# Fitting a helical minibinder to RsfS

The surface this binder covers on RsfS, a ribosomal silencing factor from Alphaproteobacteria, runs from a loop with an exposed leucine, across a sheet edged with acidic residues, to a helical stretch rich in aromatic and aliphatic side chains.

Target sequence: MAESLAKSLEDDKAEDLLFIDLQGKSSLADFMIIASGRSGRHVAALADHISQEAKKLTGRPASIEGMPNADWVLIDTGDVIVHLFRPEVREFYNLEKIWASDSAHMRDKAH

Starting binder, 88 residues: SPFAGMSKEEKRQDLVAILEEYLEPMRKLFDPFMARVNKEAEKRIAKTPDPNDPAVRRAFKAEVEDDYYDDFAEEKDKIYAETKRKVQ

Here is the predicted structure of the unmutated complex.
Amino acid sequence: MAESLAKSLEDDKAEDLLFIDLQGKSSLADFMIIASGRSGRHVAALADHISQEAKKLTGRPASIEGMPNADWVLIDTGDVIVHLFRPEVREFYNLEKIWASDSAHMRDKAH
Amino acid sequence: SPFAGMSKEEKRQDLVAILEEYLEPMRKLFDPFMARVNKEAEKRIAKTPDPNDPAVRRAFKAEVEDDYYDDFAEEKDKIYAETKRKVQ
């Protein structure tokens, strides 16, 4: 399922897709996907498509948070948690730093 | 582990709740930060010969973002450290 959701985001032109395998790093969830949309409208469209794809794959509706602003959207699809951000929101929030690995630790401006 | 004995679904619901507790305070910092950035950037842009040039506008916005970034760094680091502690 996580691979299908990631492909759907890529097909919809999501940017800077980051796939995090939480198995062995956290007991709280299996997978997390973080991606950027170019605008609030693009973020909202990505969220709708991910929700439709997740329902198709699981038979259950996804839980969606943050849609009114579409600057950050959290989609709980069951086994996968998807975060969609506008790029400046993503940079400021830097959520991926929580699970920093070599692939995720790039935007720290701290000295 | 504080999550020992929990089902997979219970653990995932707790993670979502922790992440929402992270993102809400971050939004409360982000909104004033961007409001200050946009206001100050517009003042600087209005003084240039090319105020409608998208490249000029991006450059000044980036400059002002850098100027204000450290004003929020301590609060961001506190939120980040607390959340990291909770998800490990």
């Amino acid at each position: 399922m996580a691979e299908s959701l990631a492909k759907s985001l890529e097909d919809d032109k999501a940017e800077d897709l980051l796939f995090i395998d939480l198995q062995g790093k956290s007991s709280l969830a299996d997978f997390m996907i973080i991606a950027s949309g170019r605008s609030g409208r693009h973020v909202a469209a990505l969220a709708d498509h991910i929700s439709q794809e997740a329902k198709k794959l699981t038979g259950r509706p996804a839980s969606i948070e943050g849609m009114p602003n579409a600057d950050w959207v959290l989609i709980d699809t069951g086994d996968v948690i998807v975060h969609l951000f506008r790029p400046e929101v993503r940079e400021f929030y830097n959520l991926e730093k929580i699970w920093a690995s070599d692939s995720a630790h790039m935007r720290d401006k701290a000295h | 582990s504080p999550f020992a004995g929990m089902s997979k679904e219970e653990k995932r619901q707790d993670l979502v709740a922790i992440l929402e507790e992270y993102l809400e305070p971050m939004r409360k910092l982000f909104d004033p930060f961007m409001a200050r950035v946009n206001k100050e950037a517009e003042k600087r842009i209005a003084k240039t010969p090319d105020p409608n040039d998208p490249a000029v506008r991006r450059a000044f916005k980036a400059e002002v973002e850098d100027d204000y970034y450290d004003d929020f760094a301590e609060e961001k680091d506190k939120i980040y450290a607390e959340t990291k502690r909770k998800v490990q």

The binder lays its first helix along this surface, with its third helix alongside. Each step makes one mutation in the current lead, the best design so far. All structures and binding effects here come from computation, and none has been measured.

## Step 1: p.Met26Phe

Can an aromatic ring replace this helix 1 methionine? With p.Met26Phe, predicted affinity is much lower. Met26 rests against the target's Phe92 and Tyr93, and the mutant cannot be placed reliably. A rigid ring may not fit where a flexible chain does, and methionine stays.

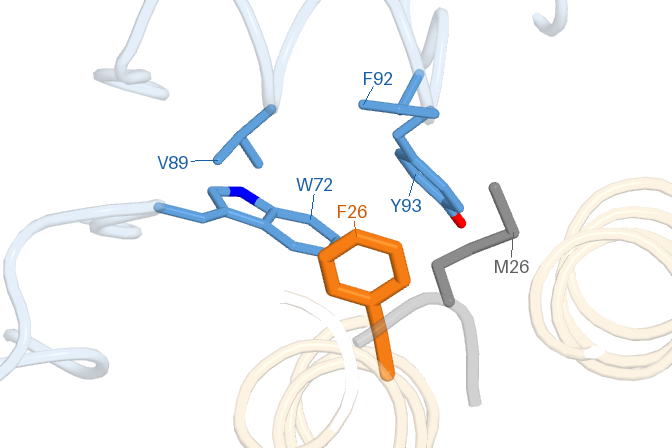
The p.Met26Phe site beside target Phe92 and Tyr93, with the old side chain gray, the new one orange and target residues blue. Each close-up shows one of several predicted models, with close polar atoms joined by dashes; only those that persist from model to model count as bonds in the text.

## Step 2: p.Tyr22Met

What about trading a helix 1 ring for a flexible chain? The mutation p.Tyr22Met is computed to be unfavorable and is dropped. Tyr22 touches target Leu95 and Ile98 and hydrogen-bonds to the backbone of Tyr93. The mutant has no dependable model, so poorer packing is only a plausible explanation.

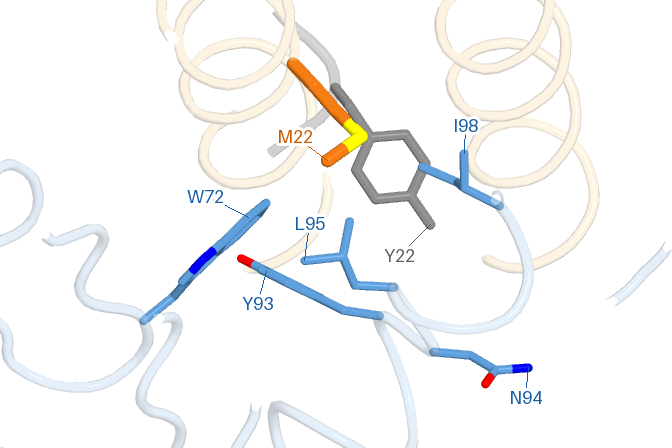
Position 22 in p.Tyr22Met, with target Tyr93, Leu95 and Ile98.

## Step 3: p.Tyr22Phe

What if that tyrosine loses only its hydroxyl? Predicted affinity is higher for p.Tyr22Phe, which becomes the current lead. The hydrogen bond goes, but the ring still meets target Leu95 and Ile98, and binder Lys84 now reaches Ile98 too. The hydroxyl's bond may not have repaid the cost of taking it out of water.

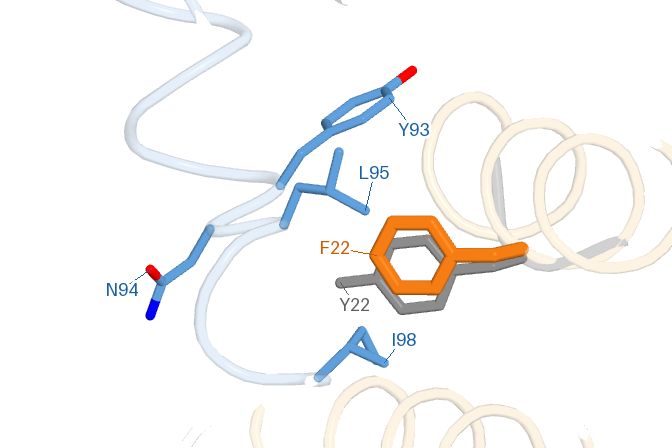
A view of p.Tyr22Phe near target Tyr93, Leu95 and Ile98.

## Step 4: p.Arg12Tyr

Can tyrosine stand in for arginine early in helix 1? Here p.Arg12Tyr is computed to be strongly unfavorable, so arginine remains. Arg12 forms a salt bridge with target Asp76 and lies against Gly78. No reliable bound arrangement emerges with tyrosine, probably because this acidic edge needs a positive partner.

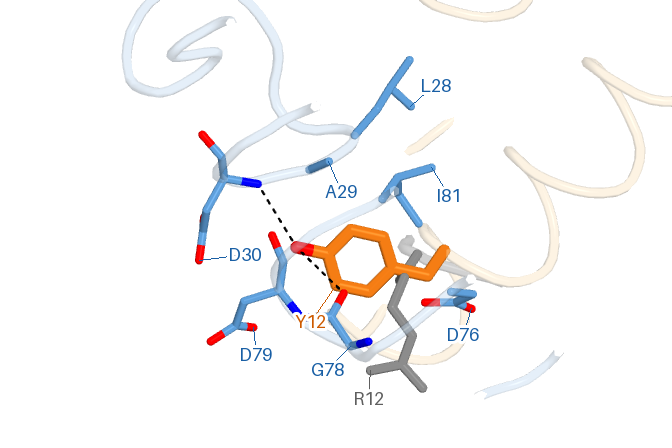
The p.Arg12Tyr site with target Asp76, Gly78 and Asp79.

## Step 5: p.Asp14Leu

Does a helix 1 residue with no stable target contact matter? With p.Asp14Leu, predicted affinity is higher, and the mutation joins the current lead. Leucine only grazes target Leu28, while binder Leu15, Leu19 and Val87 each lose some packing, so contacts do not explain the gain. Leucine's greater preference for helices may contribute.

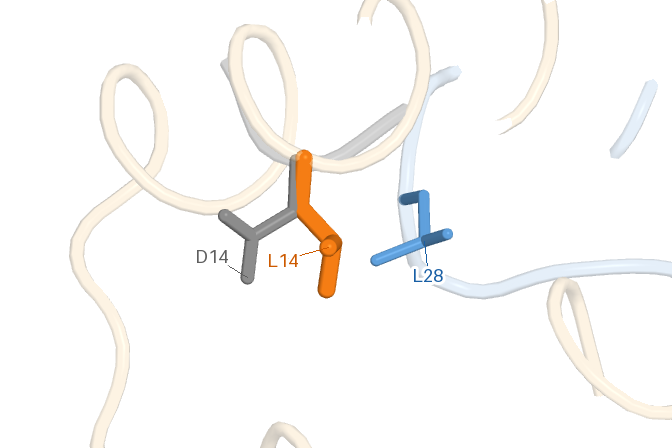
Position 14 in p.Asp14Leu, next to target Leu28.

## Step 6: p.Glu65Ser

What comes of removing an acid from helix 2? Predicted affinity is about the same after p.Glu65Ser, which is not kept. The binder's Glu65 sits near the like-charged target Glu91, whereas serine makes no lasting contact. Any repulsion relieved seems minor.

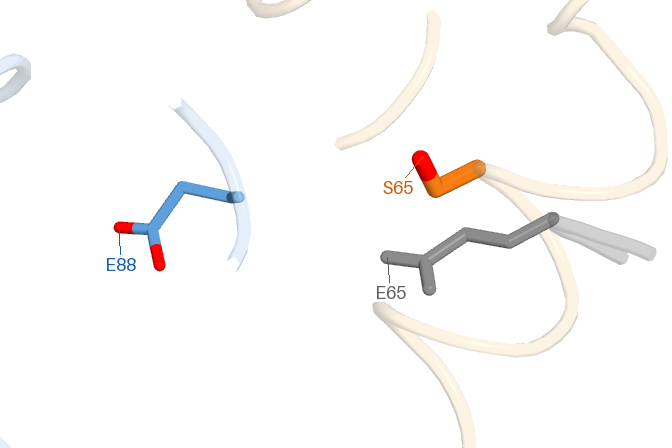
The binder's p.Glu65Ser site with target Glu88.

## Step 7: p.Phe22Trp

How does a larger ring fare at position 22? Predicted affinity is lower with p.Phe22Trp, so phenylalanine stays. Tryptophan retains the contacts with target Leu95 and Ile98 and adds Tyr93. Touching more need not mean fitting better: the variants tried here suggest a site shaped for a plain phenyl ring.

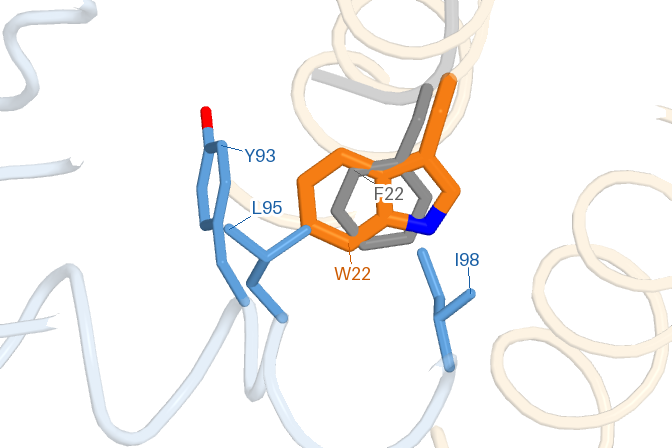
A view of p.Phe22Trp among target Tyr93, Leu95 and Ile98.

## Step 8: p.Glu75Gly

What does a glycine do in helix 3? The computed effect of p.Glu75Gly is neutral, and the current lead stands. Neither residue holds a contact with the target. Changes elsewhere, including binder Leu19 meeting target Ile81 and His83, bring no apparent net benefit.

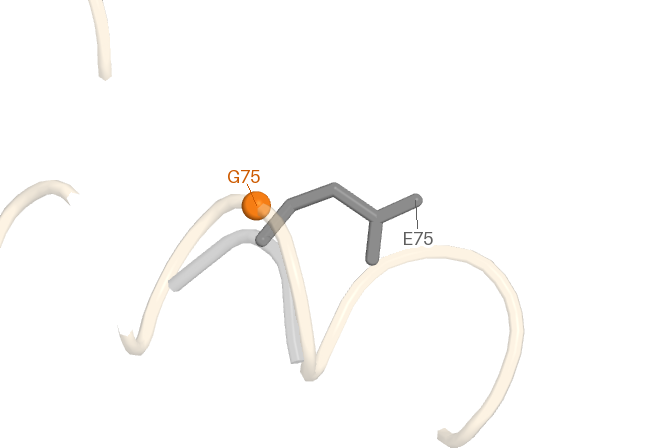
The p.Glu75Gly site, with no target residue close enough to draw.

## Step 9: p.Leu19Ser

Does helix 1 need a leucine facing the sheet? Predicted affinity hardly moves with p.Leu19Ser, which is set aside. Leu19 leans on target Leu74, while serine only brushes Leu74 and His83. New packing elsewhere, such as binder Phe22 against target Tyr93, may compensate.

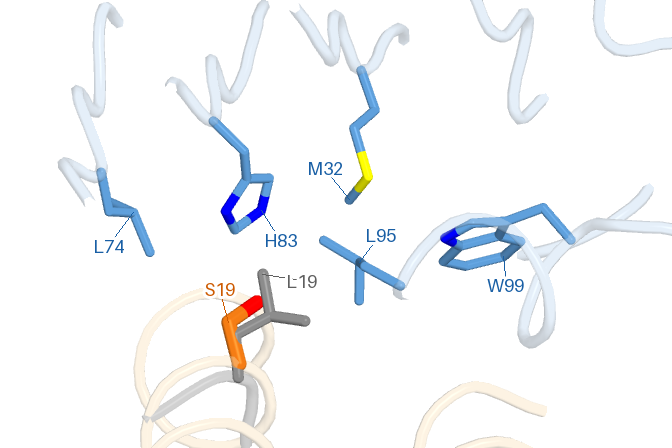
Position 19 in p.Leu19Ser, with target Met32, Leu74 and His83.

## Step 10: p.Phe30Ile

Can a branched side chain replace a ring farther along helix 1? The swap p.Phe30Ile is computed to be unfavorable and is discarded. Phe30 spans target Glu88, Val89, Phe92 and Tyr93, but isoleucine reaches only Phe92 and Tyr93. The broad ring probably covers this helical patch better.

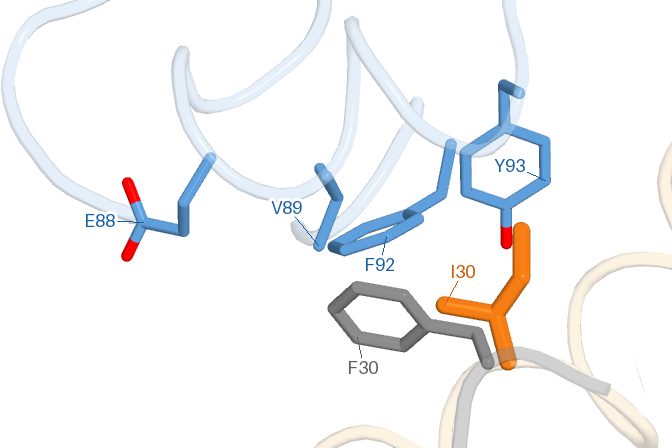
The p.Phe30Ile site with target Glu88, Val89, Phe92 and Tyr93.

## Step 11: p.Phe3Glu

How does the binder's N-terminal loop respond to an acid? With p.Phe3Glu, predicted affinity is essentially unchanged, and the current lead stays. Glutamate lies against target Leu28 as phenylalanine does, suggesting that this contact needs no ring.

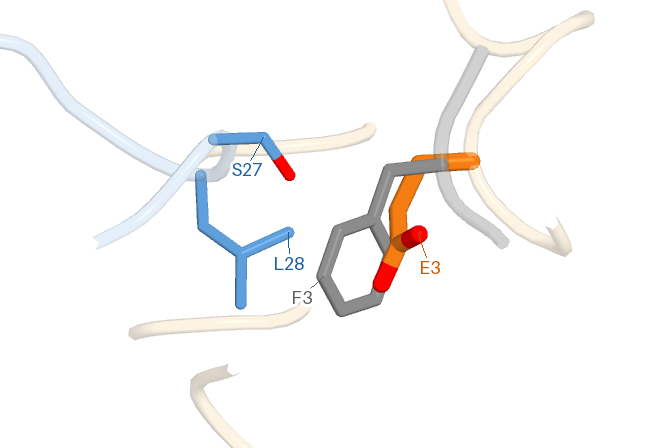
A view of p.Phe3Glu beside target Ser27 and Leu28.

## Step 12: p.Arg27Gly

What happens when this helix 1 position loses its side chain? The mutation p.Arg27Gly is computed to be favorable and is carried forward. Arginine only skims target Asp71 and Tyr93, whereas glycine's backbone hydrogen-bonds to Tyr93. Binder Leu19 also gains contact with target Met32 and His83. Glycine usually destabilizes helices, but removing bulk may let this one settle closer.

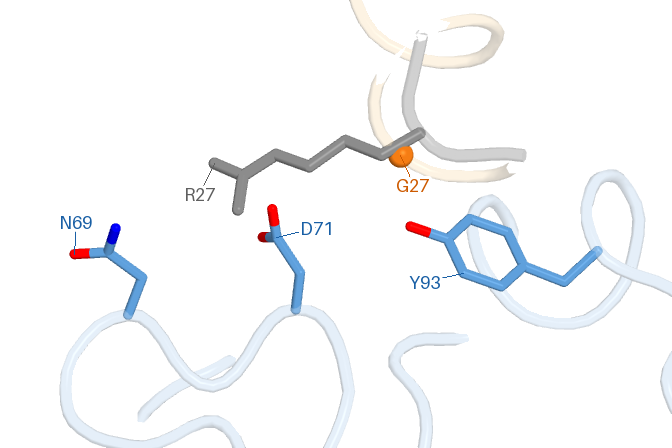
Position 27 in p.Arg27Gly, with target Asn69, Asp71 and Tyr93.

## Step 13: p.Lys11Met

Will an uncharged chain of similar length serve for this helix 1 lysine? Predicted affinity is far lower with p.Lys11Met, so lysine is retained. Both residues touch target Leu28, leaving the drop unexplained locally. However, binder Lys8 loses its salt bridge to target Asp79, and binder Arg12 and Val16 lose packing against target Asp76. The charge may help position the helix along this acidic edge.

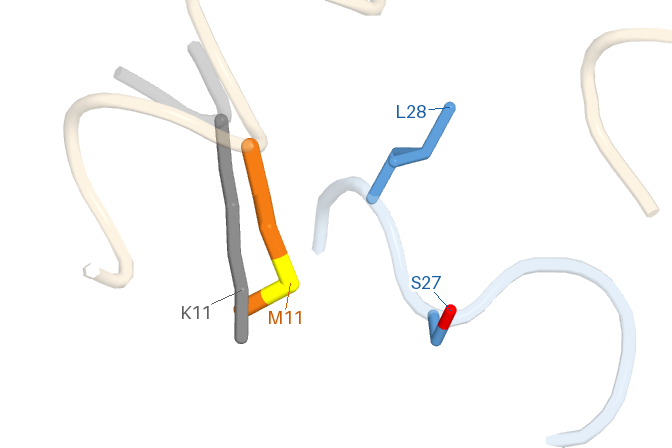
The p.Lys11Met site next to target Ser27 and Leu28.

## Step 14: p.Phe72Thr

Does the loop before helix 3 need its ring? The change p.Phe72Thr is computed to be roughly neutral and is not adopted. Threonine keeps the contact with target Phe92, and a new salt bridge from binder Lys61 to target Glu88 may offset the smaller surface.

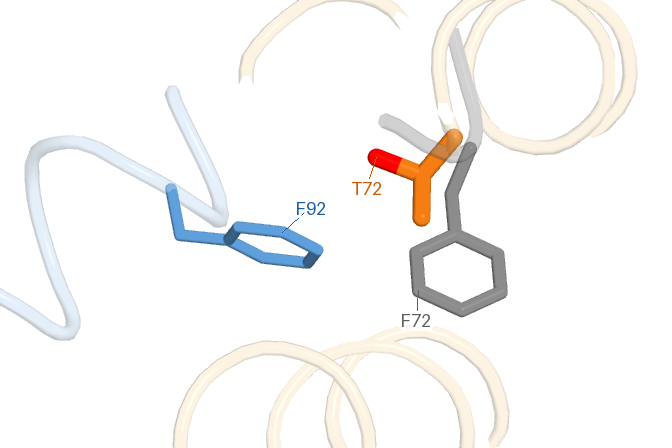
A view of p.Phe72Thr beside target Phe92.

## Step 15: p.Arg12His

Can histidine do the job at position 12? Predicted affinity is lower for p.Arg12His, and arginine stays. Histidine touches target Ala29, Asp76 and Asp79, but the salt bridge to Asp76 becomes a hydrogen bond, and contact with Gly78 and Ile81 disappears. As with tyrosine, the likely shortfall is the missing long, positively charged side chain.

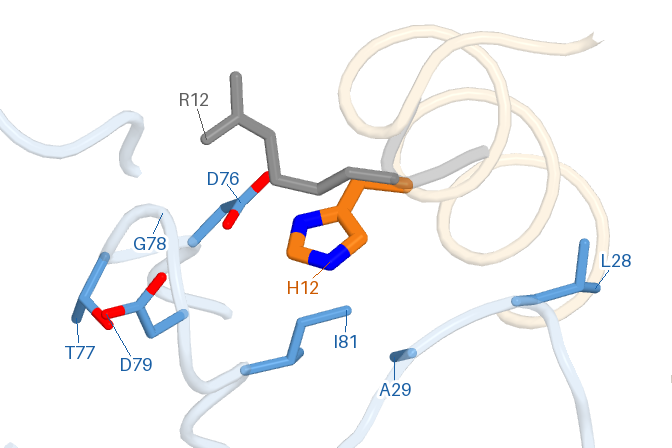
Position 12 in p.Arg12His, with target Ala29, Asp76 and Asp79.

## Step 16: p.Tyr80Phe

How much does this hydroxyl in helix 3 contribute? Predicted affinity stays about level with p.Tyr80Phe, which is not carried forward. The hydrogen bond to the backbone of target Tyr93 is lost, but the ring still sits against Asn94, Lys97 and Ile98. That packing appears sufficient.

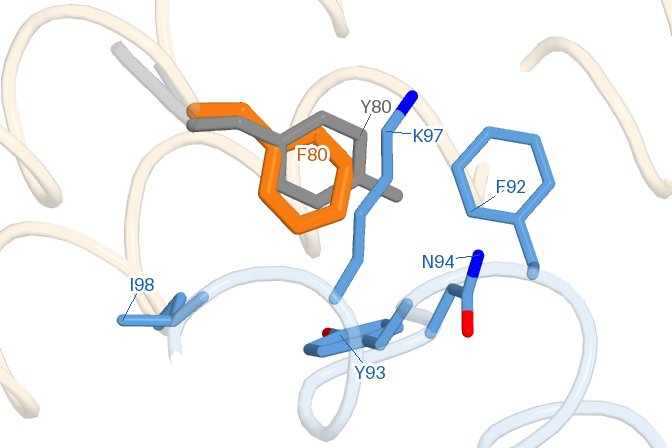
The p.Tyr80Phe site with target Tyr93, Asn94, Lys97 and Ile98.

## Step 17: p.Asp77Ser

What if serine replaces a nearby acid in helix 3? The mutation p.Asp77Ser makes little difference to predicted affinity, leaving the current lead in place. Asp77 forms a salt bridge with target Lys97, while serine has no stable partner. Competition from water may make that bridge worth little.

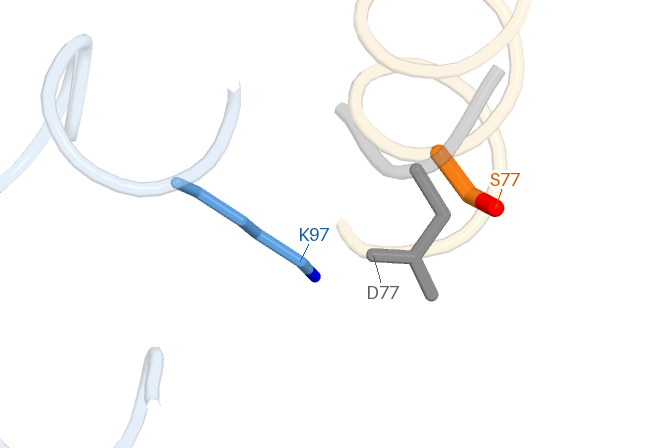
A view of p.Asp77Ser near target Lys97.

## The resulting design

The best design overall carries p.Asp14Leu/p.Tyr22Phe/p.Arg27Gly, and its predicted affinity is much higher than that of the starting binder.

Final sequence: SPFAGMSKEEKRQLLVAILEEFLEPMGKLFDPFMARVNKEAEKRIAKTPDPNDPAVRRAFKAEVEDDYYDDFAEEKDKIYAETKRKVQ

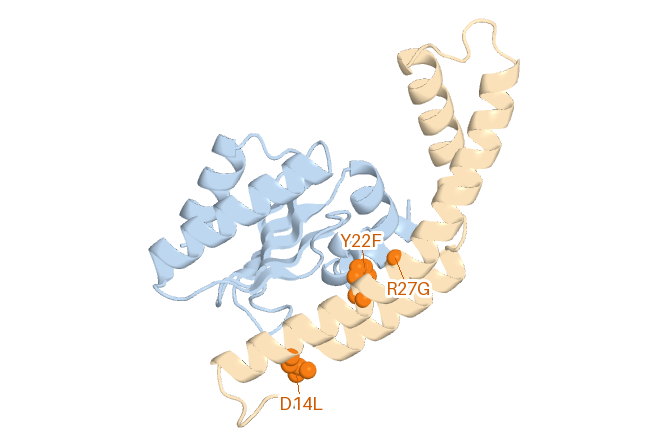
The whole final complex, with the target pale blue, the binder pale orange and the side chains that differ from the start as orange spheres.

## What RsfS wants from a binder

The predictions favor closely fitted nonpolar side chains against the target's helical patch around Phe92, Tyr93, Leu95 and Ile98. On the binder, that means a plain phenyl ring at 22, flexible methionine at 26 and a broad ring at 30. Glycine is preferred to arginine at 27, and leucine to aspartate at the peripheral position 14.

Near the target's acidic Asp76 and Asp79, the predictions favor long, positive side chains, namely binder Lys11 and Arg12. Binder positions 3, 19, 65, 72, 75, 77 and 80 each tolerate the one substitution tried, so a modelled contact is not always an essential one. The changes to avoid, by these predictions, are removing the charge at 11 or 12, putting phenylalanine at 26, giving up the ring at 22 or 30, and enlarging the ring at 22.